Target, a glutaredoxin-like protein from Actinomycetota: MAANEIEFYWRPGCPFCAMLRDDVERSGLPFTDVNIWEEPEAAARVRSVADGNETVPTVFVGEHALVNPSIGELTALVRAEAPELLPGN

Starting binder, a nanobody numbered sequentially along its chain: QVQLVEYGGGSVQAGGYLRLSCVASGSISSILAEGWYRQAPGKERELVASIFSTGRTIYADSVKGRFTISRDNAKNTVYLQMNSLKPEDTAVYYCAAYTSYDINPAYWGQGTQVTVSS

Computed backbone of the complex, before any changes:
Amino acid sequence: MAANEIEFYWRPGCPFCAMLRDDVERSGLPFTDVNIWEEPEAAARVRSVADGNETVPTVFVGEHALVNPSIGELTALVRAEAPELLPGN
Amino acid sequence: QVQLVEYGGGSVQAGGYLRLSCVASGSISSILAEGWYRQAPGKERELVASIFSTGRTIYADSVKGRFTISRDNAKNTVYLQMNSLKPEDTAVYYCAAYTSYDINPAYWGQGTQVTVSS
């Protein structure tokens, strides 16, 4: 597995998650889904970076976390920390 | 406080259409997103469509191309136009509103039944 990856933490029924997922899909960034309602450890990981709350969407790029980011914020983090994940140019 | 009231539910044949309305009243300036959820018997409530304060919309895959969400700000009303209805769309439809990025909507309507017969 790659050392850096984009992990999209979400839950069913979250409109903010659906909005960001659409933006990430349109951007061409690779990502994997993590459903916090199915994985108790995932919910705990979100709480560890969101002041004890299960705020979603929360996106990890490796160990770097963004809570409820814009696609621009996510892309900027990827460019800084994992530029190999950017779509080809 | 915000109150949400749904209108427009009913029974139709497959292939038909319905338009649901969700009228909001109270402290509505804090609403970030409004949406429609549905719950069929024995199933969990699922998101159908949302409209954000920015005007952006999102839809569940199962309804894309058939349902349209819209807002009339003058009437504080969110609509769900449901076309090409299928029996699997049968459910109680709930209007909901988010006033923060919390995991759950802050406000729900009472629900309106939609029944689609084959």
């Amino acid at each position: 597995m790659a050392a850096n990856e984009i992990e999209f933490y979400w839950r069913p029924g979250c409109p903010f998650c659906a909005m960001l997922r659409d933006d990430v899909e349109r951007s061409g960034l690779p990502f994997t889904d993590v459903n916090i309602w199915e994985e108790p450890e995932a919910a705990a990981r979100v709480r560890s970076v969101a002041d004890g709350n299960e705020t979603v969407p929360t996106v990890f790029v490796g160990e770097h976390a963004l809570v409820n980011p814009s696609i621009g914020e996510l892309t900027a983090l990827v460019r800084a920390e994992a530029p190999e994940l950017l779509p080809g140019n | 406080q915000v109150q949400l009231v749904e209108y427009g539910g009913g029974s139709v044949q497959a292939g038909g259409y319905l338009r649901l309305s969700c009228v909001a009243s109270g402290s509505i300036s804090s609403i970030l997103a409004e949406g429609w959820y549905r719950q069929a018997p024995g199933k969990e409530r699922e998101l159908v469509a949302s409209i954000f304060s920015t005007g952006r919309t999102i839809y569940a895959d199962s309804v894309k191309g058939r349902f349209t969400i819209s807002r009339d700000n003058a009437k504080n009303t969110v609509y769900l136009q449901m076309n090409s209805l299928k029996p699997e769309d049968t459910a109680v439809y709930y209007c909901a509103a988010y006033t923060s990025y919390d995991i759950n909507p802050a406000y729900w309507g009472q629900g309106t039944q939609v029944t689609v017969s084959s």

The site on the target combines the helical residues Pro15, Phe16, Ala18, Met19, Asp22, Asp23 and Arg26 with the loop residues Arg11, Gly13, Asn53, Glu54, Thr55, Val56 and Asn68. All structures and binding outcomes here are computed, and none has been measured. Each candidate mutates the binder and is compared with the current lead, initially the starting nanobody.

Problem: Asn104 in CDR3 only grazes target Arg11. What does N104D do?

Solution: Predicted binding is about the same, so the lead stays. Asp104 forms a salt bridge with Arg11, but the cost of stripping water from both charges may offset the attraction.

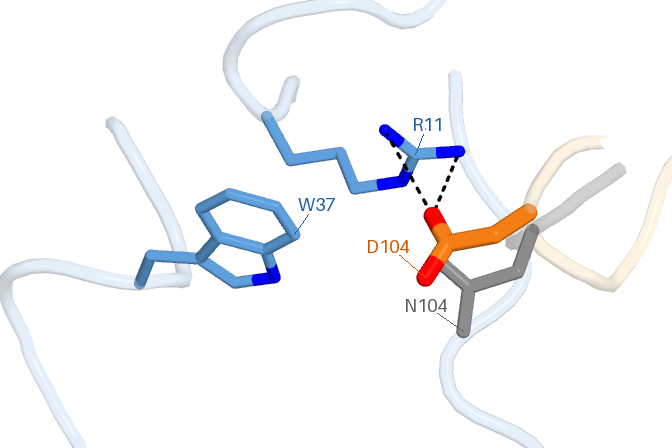
N104D near Arg11 and Trp37, with the old side chain gray, the new one orange and target residues blue. These views use one predicted model apiece and draw its polar contacts as dashes; the text counts only contacts that most of the models share.

Problem: Arg56 in CDR2 forms salt bridges with target Asp22 and Asp23, lies against Met19 and hydrogen-bonds to its backbone. How does R56N fare?

Solution: It is predicted to bind far worse and is dropped. No reliable pose emerges. Short, neutral asparagine presumably cannot replace the charge pairing.

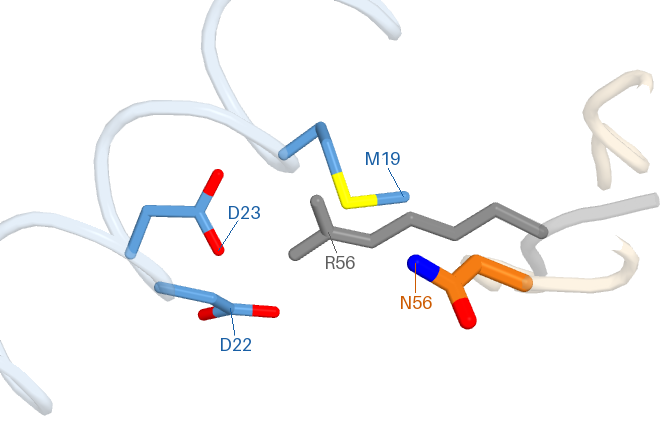
R56N with target Met19, Asp22 and Asp23.

Problem: Phe52 in CDR2 rests on target Pro15, Phe16 and Met19. What follows from F52Y, which adds a hydroxyl?

Solution: The modelled interaction gets much weaker, and the lead is unchanged. The binder's placement is uncertain, but the hydroxyl may crowd this nonpolar patch or be buried without a partner.

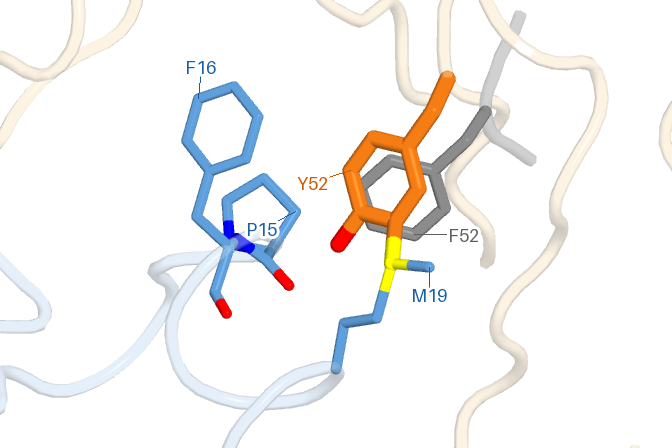
F52Y with target Pro15, Phe16 and Met19.

Problem: R56K puts a different positive residue where arginine pairs with target Asp22 and Asp23. What happens?

Solution: It comes out far behind in the prediction, with no dependable pose, and is discarded. Charge alone seems insufficient: arginine's longer reach and broad guanidinium group may be needed to engage both aspartates.

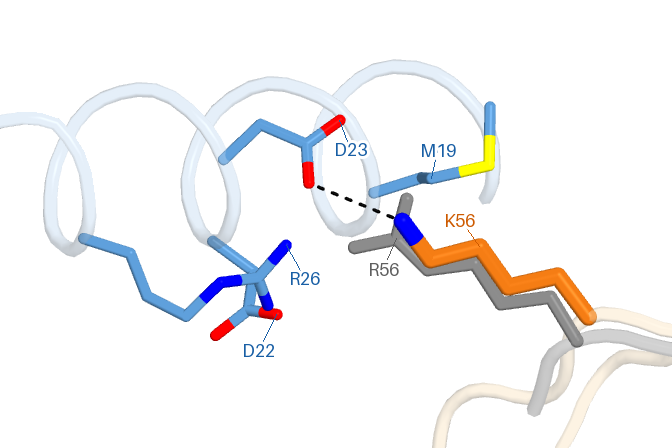
R56K with target Met19, Asp22, Asp23 and Arg26.

Problem: Arg56 also lays its side chain against target Met19. How does the long, nonpolar replacement R56M compare?

Solution: It underperforms badly in silico, so arginine stays. The model finds no convincing arrangement. Methionine could plausibly touch Met19, but it offers the aspartates nothing.

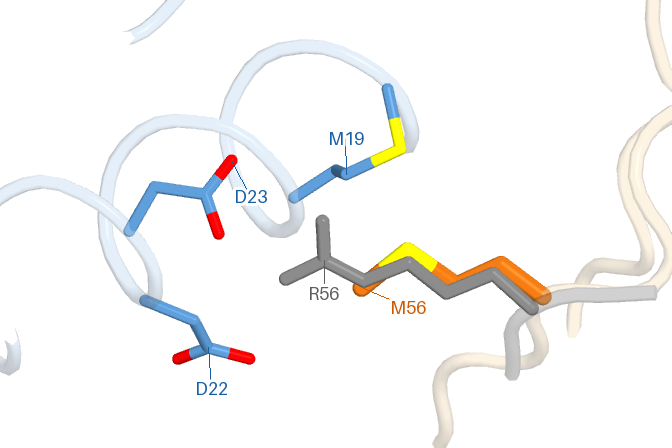
R56M with target Met19, Asp22 and Asp23.

Problem: F52I exchanges the ring covering target Pro15, Phe16 and Met19 for a branched aliphatic group. What is the effect?

Solution: It scores below the current lead and is set aside. The pose is unresolved, though isoleucine probably covers less of the patch than a flat ring does.

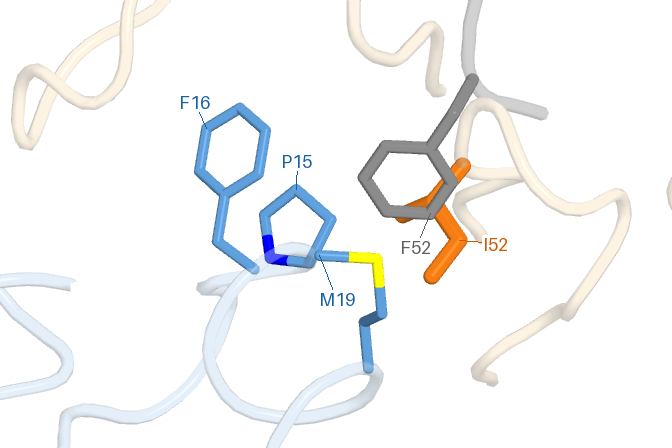
F52I with target Pro15, Phe16 and Met19.

Problem: Ser50 in CDR2 just brushes target Pro15. What comes of S50I?

Solution: Predicted binding is far worse, and serine remains. There is no trustworthy pose to inspect, but the space beside Pro15 may be too tight for a bulky branched residue.

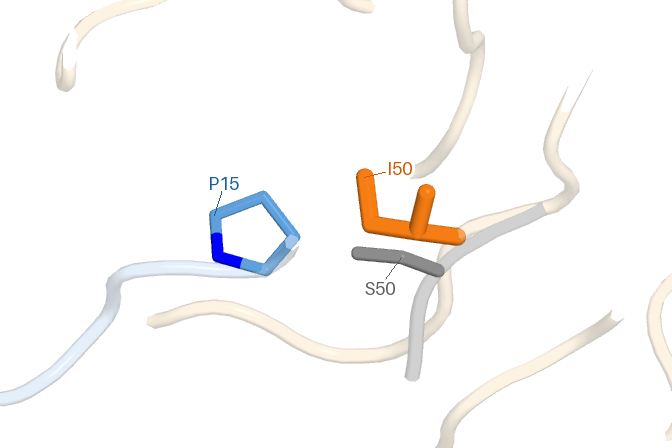
S50I with target Pro15.

Problem: Ile58 in CDR2 sits against target Ala18 and Met19. Does its isomer, introduced by I58L, behave differently?

Solution: The modelled interaction gets weaker, so the mutation is not kept. Moving the branch point might disturb the fit in this binder, but without a settled pose the cause is unclear.

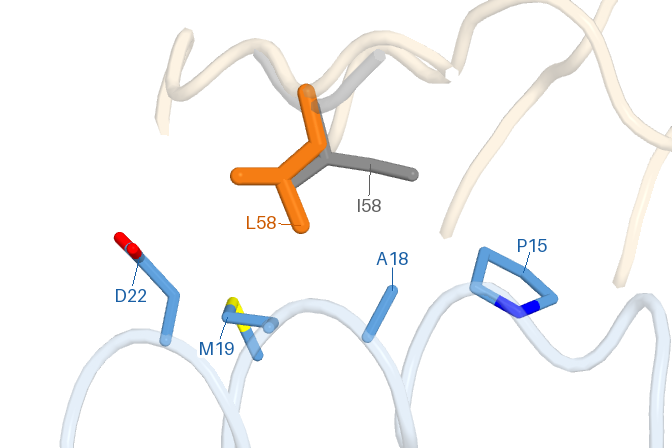
I58L with target Pro15, Ala18, Met19 and Asp22.

Problem: Ala33 in CDR1 makes only glancing contact with target Phe16. How does A33V perform?

Solution: It outperforms the starting nanobody in silico and becomes the current lead. Val33 packs against both Pro15 and Phe16, so its extra methyl groups likely fill a nonpolar gap. The binder's Arg56 loses its hydrogen bond to the target's Met19 backbone, which suggests that bond is dispensable.

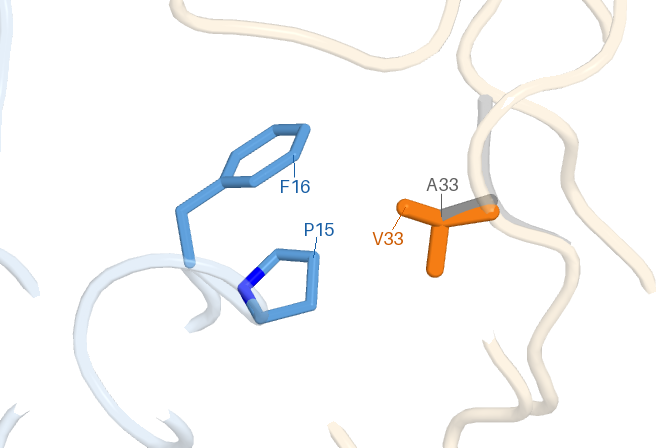
A33V with target Pro15 and Phe16.

Problem: Pro105 in CDR3 has no lasting contact with the target. What does P105N bring?

Solution: The candidate is predicted to bind better and takes over as lead, carrying A33V/P105N. Asn105 makes no stable contact either. Elsewhere, binder Leu32 gains contact with target Phe16, Ile58 with Asp22 and Ile103 with Cys14, while Tyr98 slips off Phe16. Removing proline's backbone constraint may let the loop settle differently.

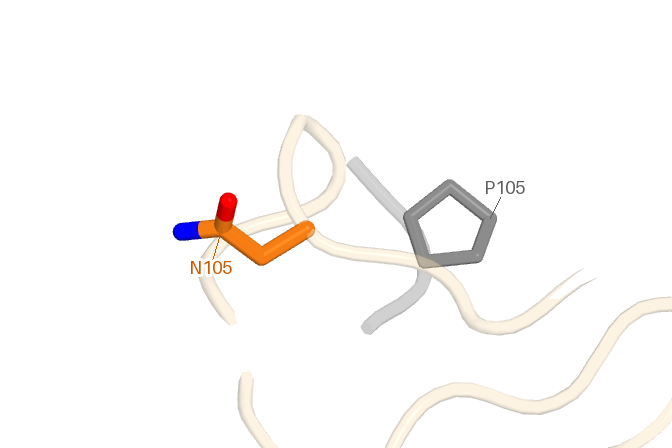
P105N, with no target residue close enough to be drawn.

Problem: Leu32 in CDR1 now leans on target Phe16. What about L32I?

Solution: The prediction hardly changes, and leucine stays. Ile32 touches the same ring, so either nonpolar shape appears to serve.

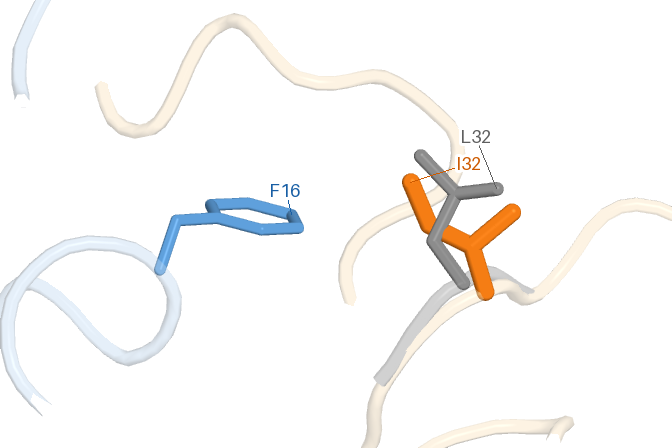
L32I with target Phe16.

Problem: Binder Asn104 still only skims target Arg11. How does the longer amide of N104Q fare?

Solution: It scores level with the current lead and is not adopted. Gln104 holds no persistent contact. As with aspartate, the result suggests that this position contributes little in the present loop arrangement.

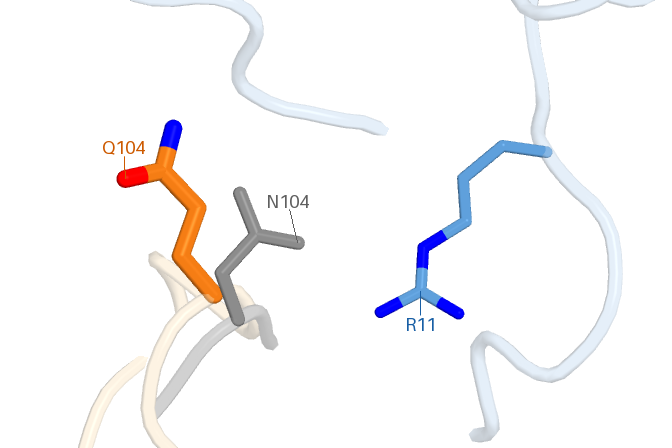
N104Q with target Arg11.

Problem: Ile103 in CDR3 contacts target Arg11, Cys14 and Phe16, and its backbone hydrogen-bonds to Arg11. What does I103V change?

Solution: Modelled binding holds steady, leaving the lead in place. Val103 keeps the backbone bond and the packing on Arg11 and Cys14, but trades Phe16 for target Val56. Binder Tyr98 gains a hydrogen bond to Arg11. These shifts apparently balance out.

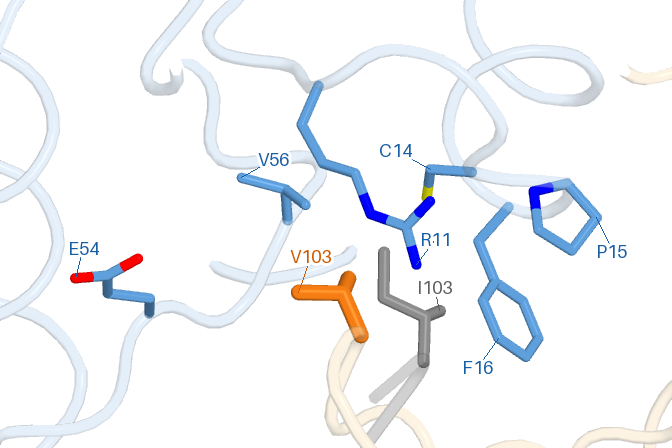
I103V with target Arg11, Cys14, Pro15, Phe16, Glu54 and Val56.

Problem: Binder Phe52 still spans target Pro15, Phe16 and Met19. How does F52I do on the A33V/P105N background?

Solution: It comes out behind in the prediction and is rejected. Ile52 reaches only Met19, and binder Leu32 loses its contact with Phe16. Reduced coverage of the nonpolar patch is the likely cause.

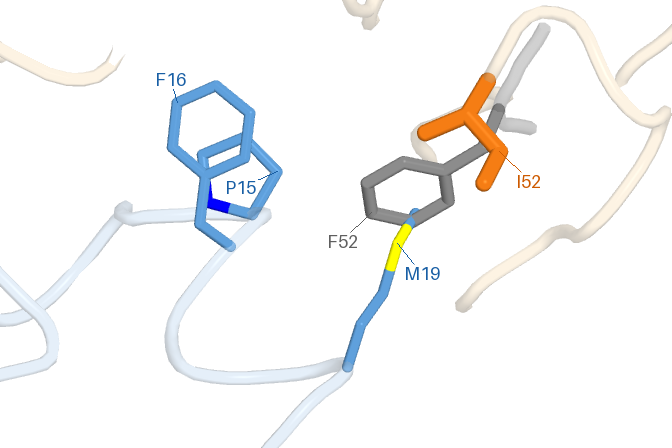
F52I in the A33V/P105N binder, with target Pro15, Phe16 and Met19.

Problem: Tyr101 in CDR3 lies against target Phe16 and Asn68. What is the result of Y101R?

Solution: It performs about equally in silico, so tyrosine is retained. Arg101 preserves both contacts and adds a hydrogen bond to Asn68. That bond may simply replace one to water, yielding little net gain.

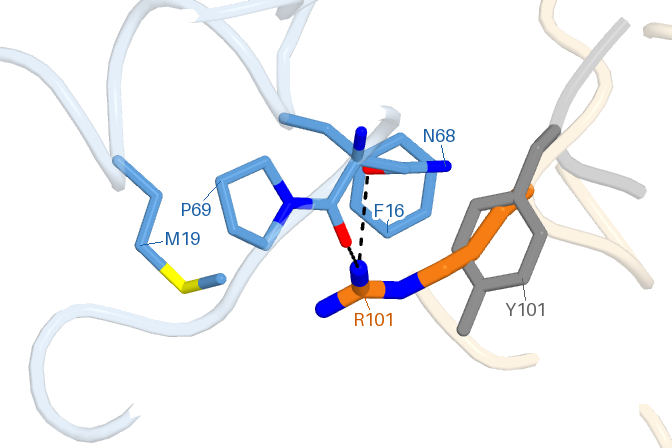
Y101R with target Phe16, Met19, Asn68 and Pro69.

Problem: F52V places a small branched residue where phenylalanine meets target Pro15, Phe16 and Met19. How does it compare?

Solution: It is predicted to bind worse, and the lead stands. Like isoleucine, Val52 touches only Met19. Taken with the tyrosine result, this suggests that the patch favors a broad ring without a polar tip.

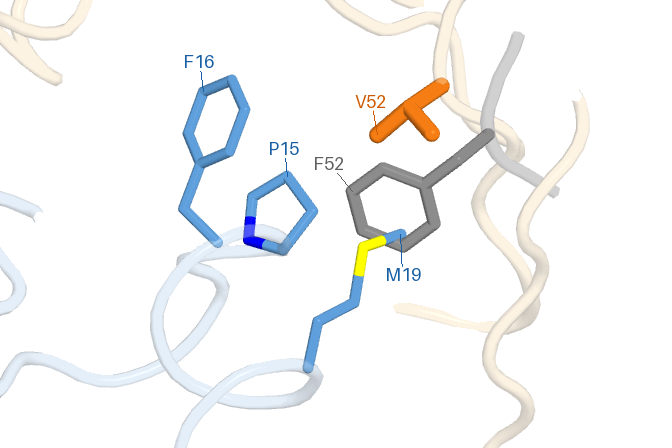
F52V with target Pro15, Phe16 and Met19.

Problem: Binder Ile58 now touches target Asp22 as well as Ala18 and Met19. What does I58L do in this setting?

Solution: The modelled interaction is essentially unchanged, and isoleucine stays. Leu58 keeps the same partners, while binder Tyr98 regains target Phe16. Since this mutation weakens predicted binding in the starting nanobody, its effect seems to depend on the rest of the binder.

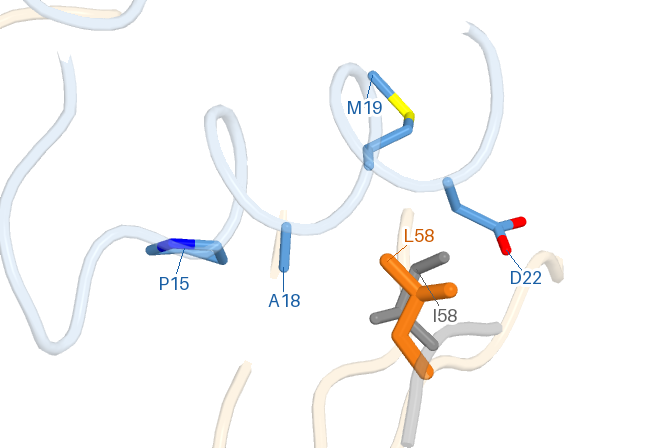
I58L with target Pro15, Ala18, Met19 and Asp22.

Problem: Ala106 in CDR3 makes no consistent contact with the target. What happens with A106P?

Solution: It scores far above the current lead and replaces it. Pro106 itself stays clear of the target, but the interface rearranges. Binder Tyr98 gains a hydrogen bond to target Arg11 and packing against Phe16, and binder Ile103 reaches Thr55. Meanwhile, binder Ile58 leaves Asp22, and Tyr101 leaves Phe16 and Asn68. Proline may hold CDR3 in a favorable shape, though the contacts alone do not explain so large a gain.

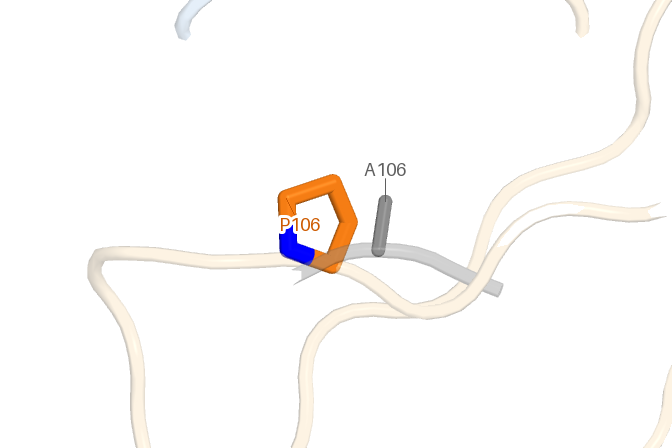
A106P, with no target residue close enough to be drawn.

The best design overall carries A33V/P105N/A106P. It is predicted to bind far better than the starting nanobody, with a confidently modelled interface.

Final sequence: QVQLVEYGGGSVQAGGYLRLSCVASGSISSILVEGWYRQAPGKERELVASIFSTGRTIYADSVKGRFTISRDNAKNTVYLQMNSLKPEDTAVYYCAAYTSYDINNPYWGQGTQVTVSS

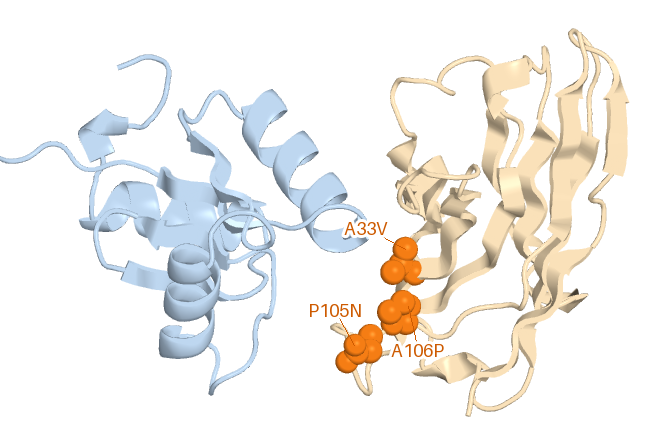
The final complex, with the target pale blue, the binder pale orange and side chains that differ from the start as orange spheres.

The predictions favor close nonpolar coverage of the target's Pro15, Phe16 and Met19. On the binder, that means phenylalanine at 52 and valine at 33, supported by aliphatic residues at 32 and 58. Arginine is preferred at 56, where it pairs with target Asp22 and Asp23 despite the nearby positive charge of Arg26. Framework Tyr37 and Leu47, never varied here, cover target Gly13, with Tyr37 hydrogen-bonding to its backbone.

In CDR3, the favored arrangement has Tyr98 hydrogen-bonded to target Arg11 and packed against Pro15 and Phe16. Binder Ile103 rests on target Phe16, Thr55 and Asn68, and binder Asn104 hydrogen-bonds to Thr55. Asparagine at 105 and proline at 106 seem to help indirectly, through the shape of the loop.

The predictions argue against tyrosine or smaller branched residues at 52, against asparagine, lysine or methionine at 56, and against the bulk of isoleucine at 50. Added polar contacts from 101 or 104 bring no clear predicted gain on their own.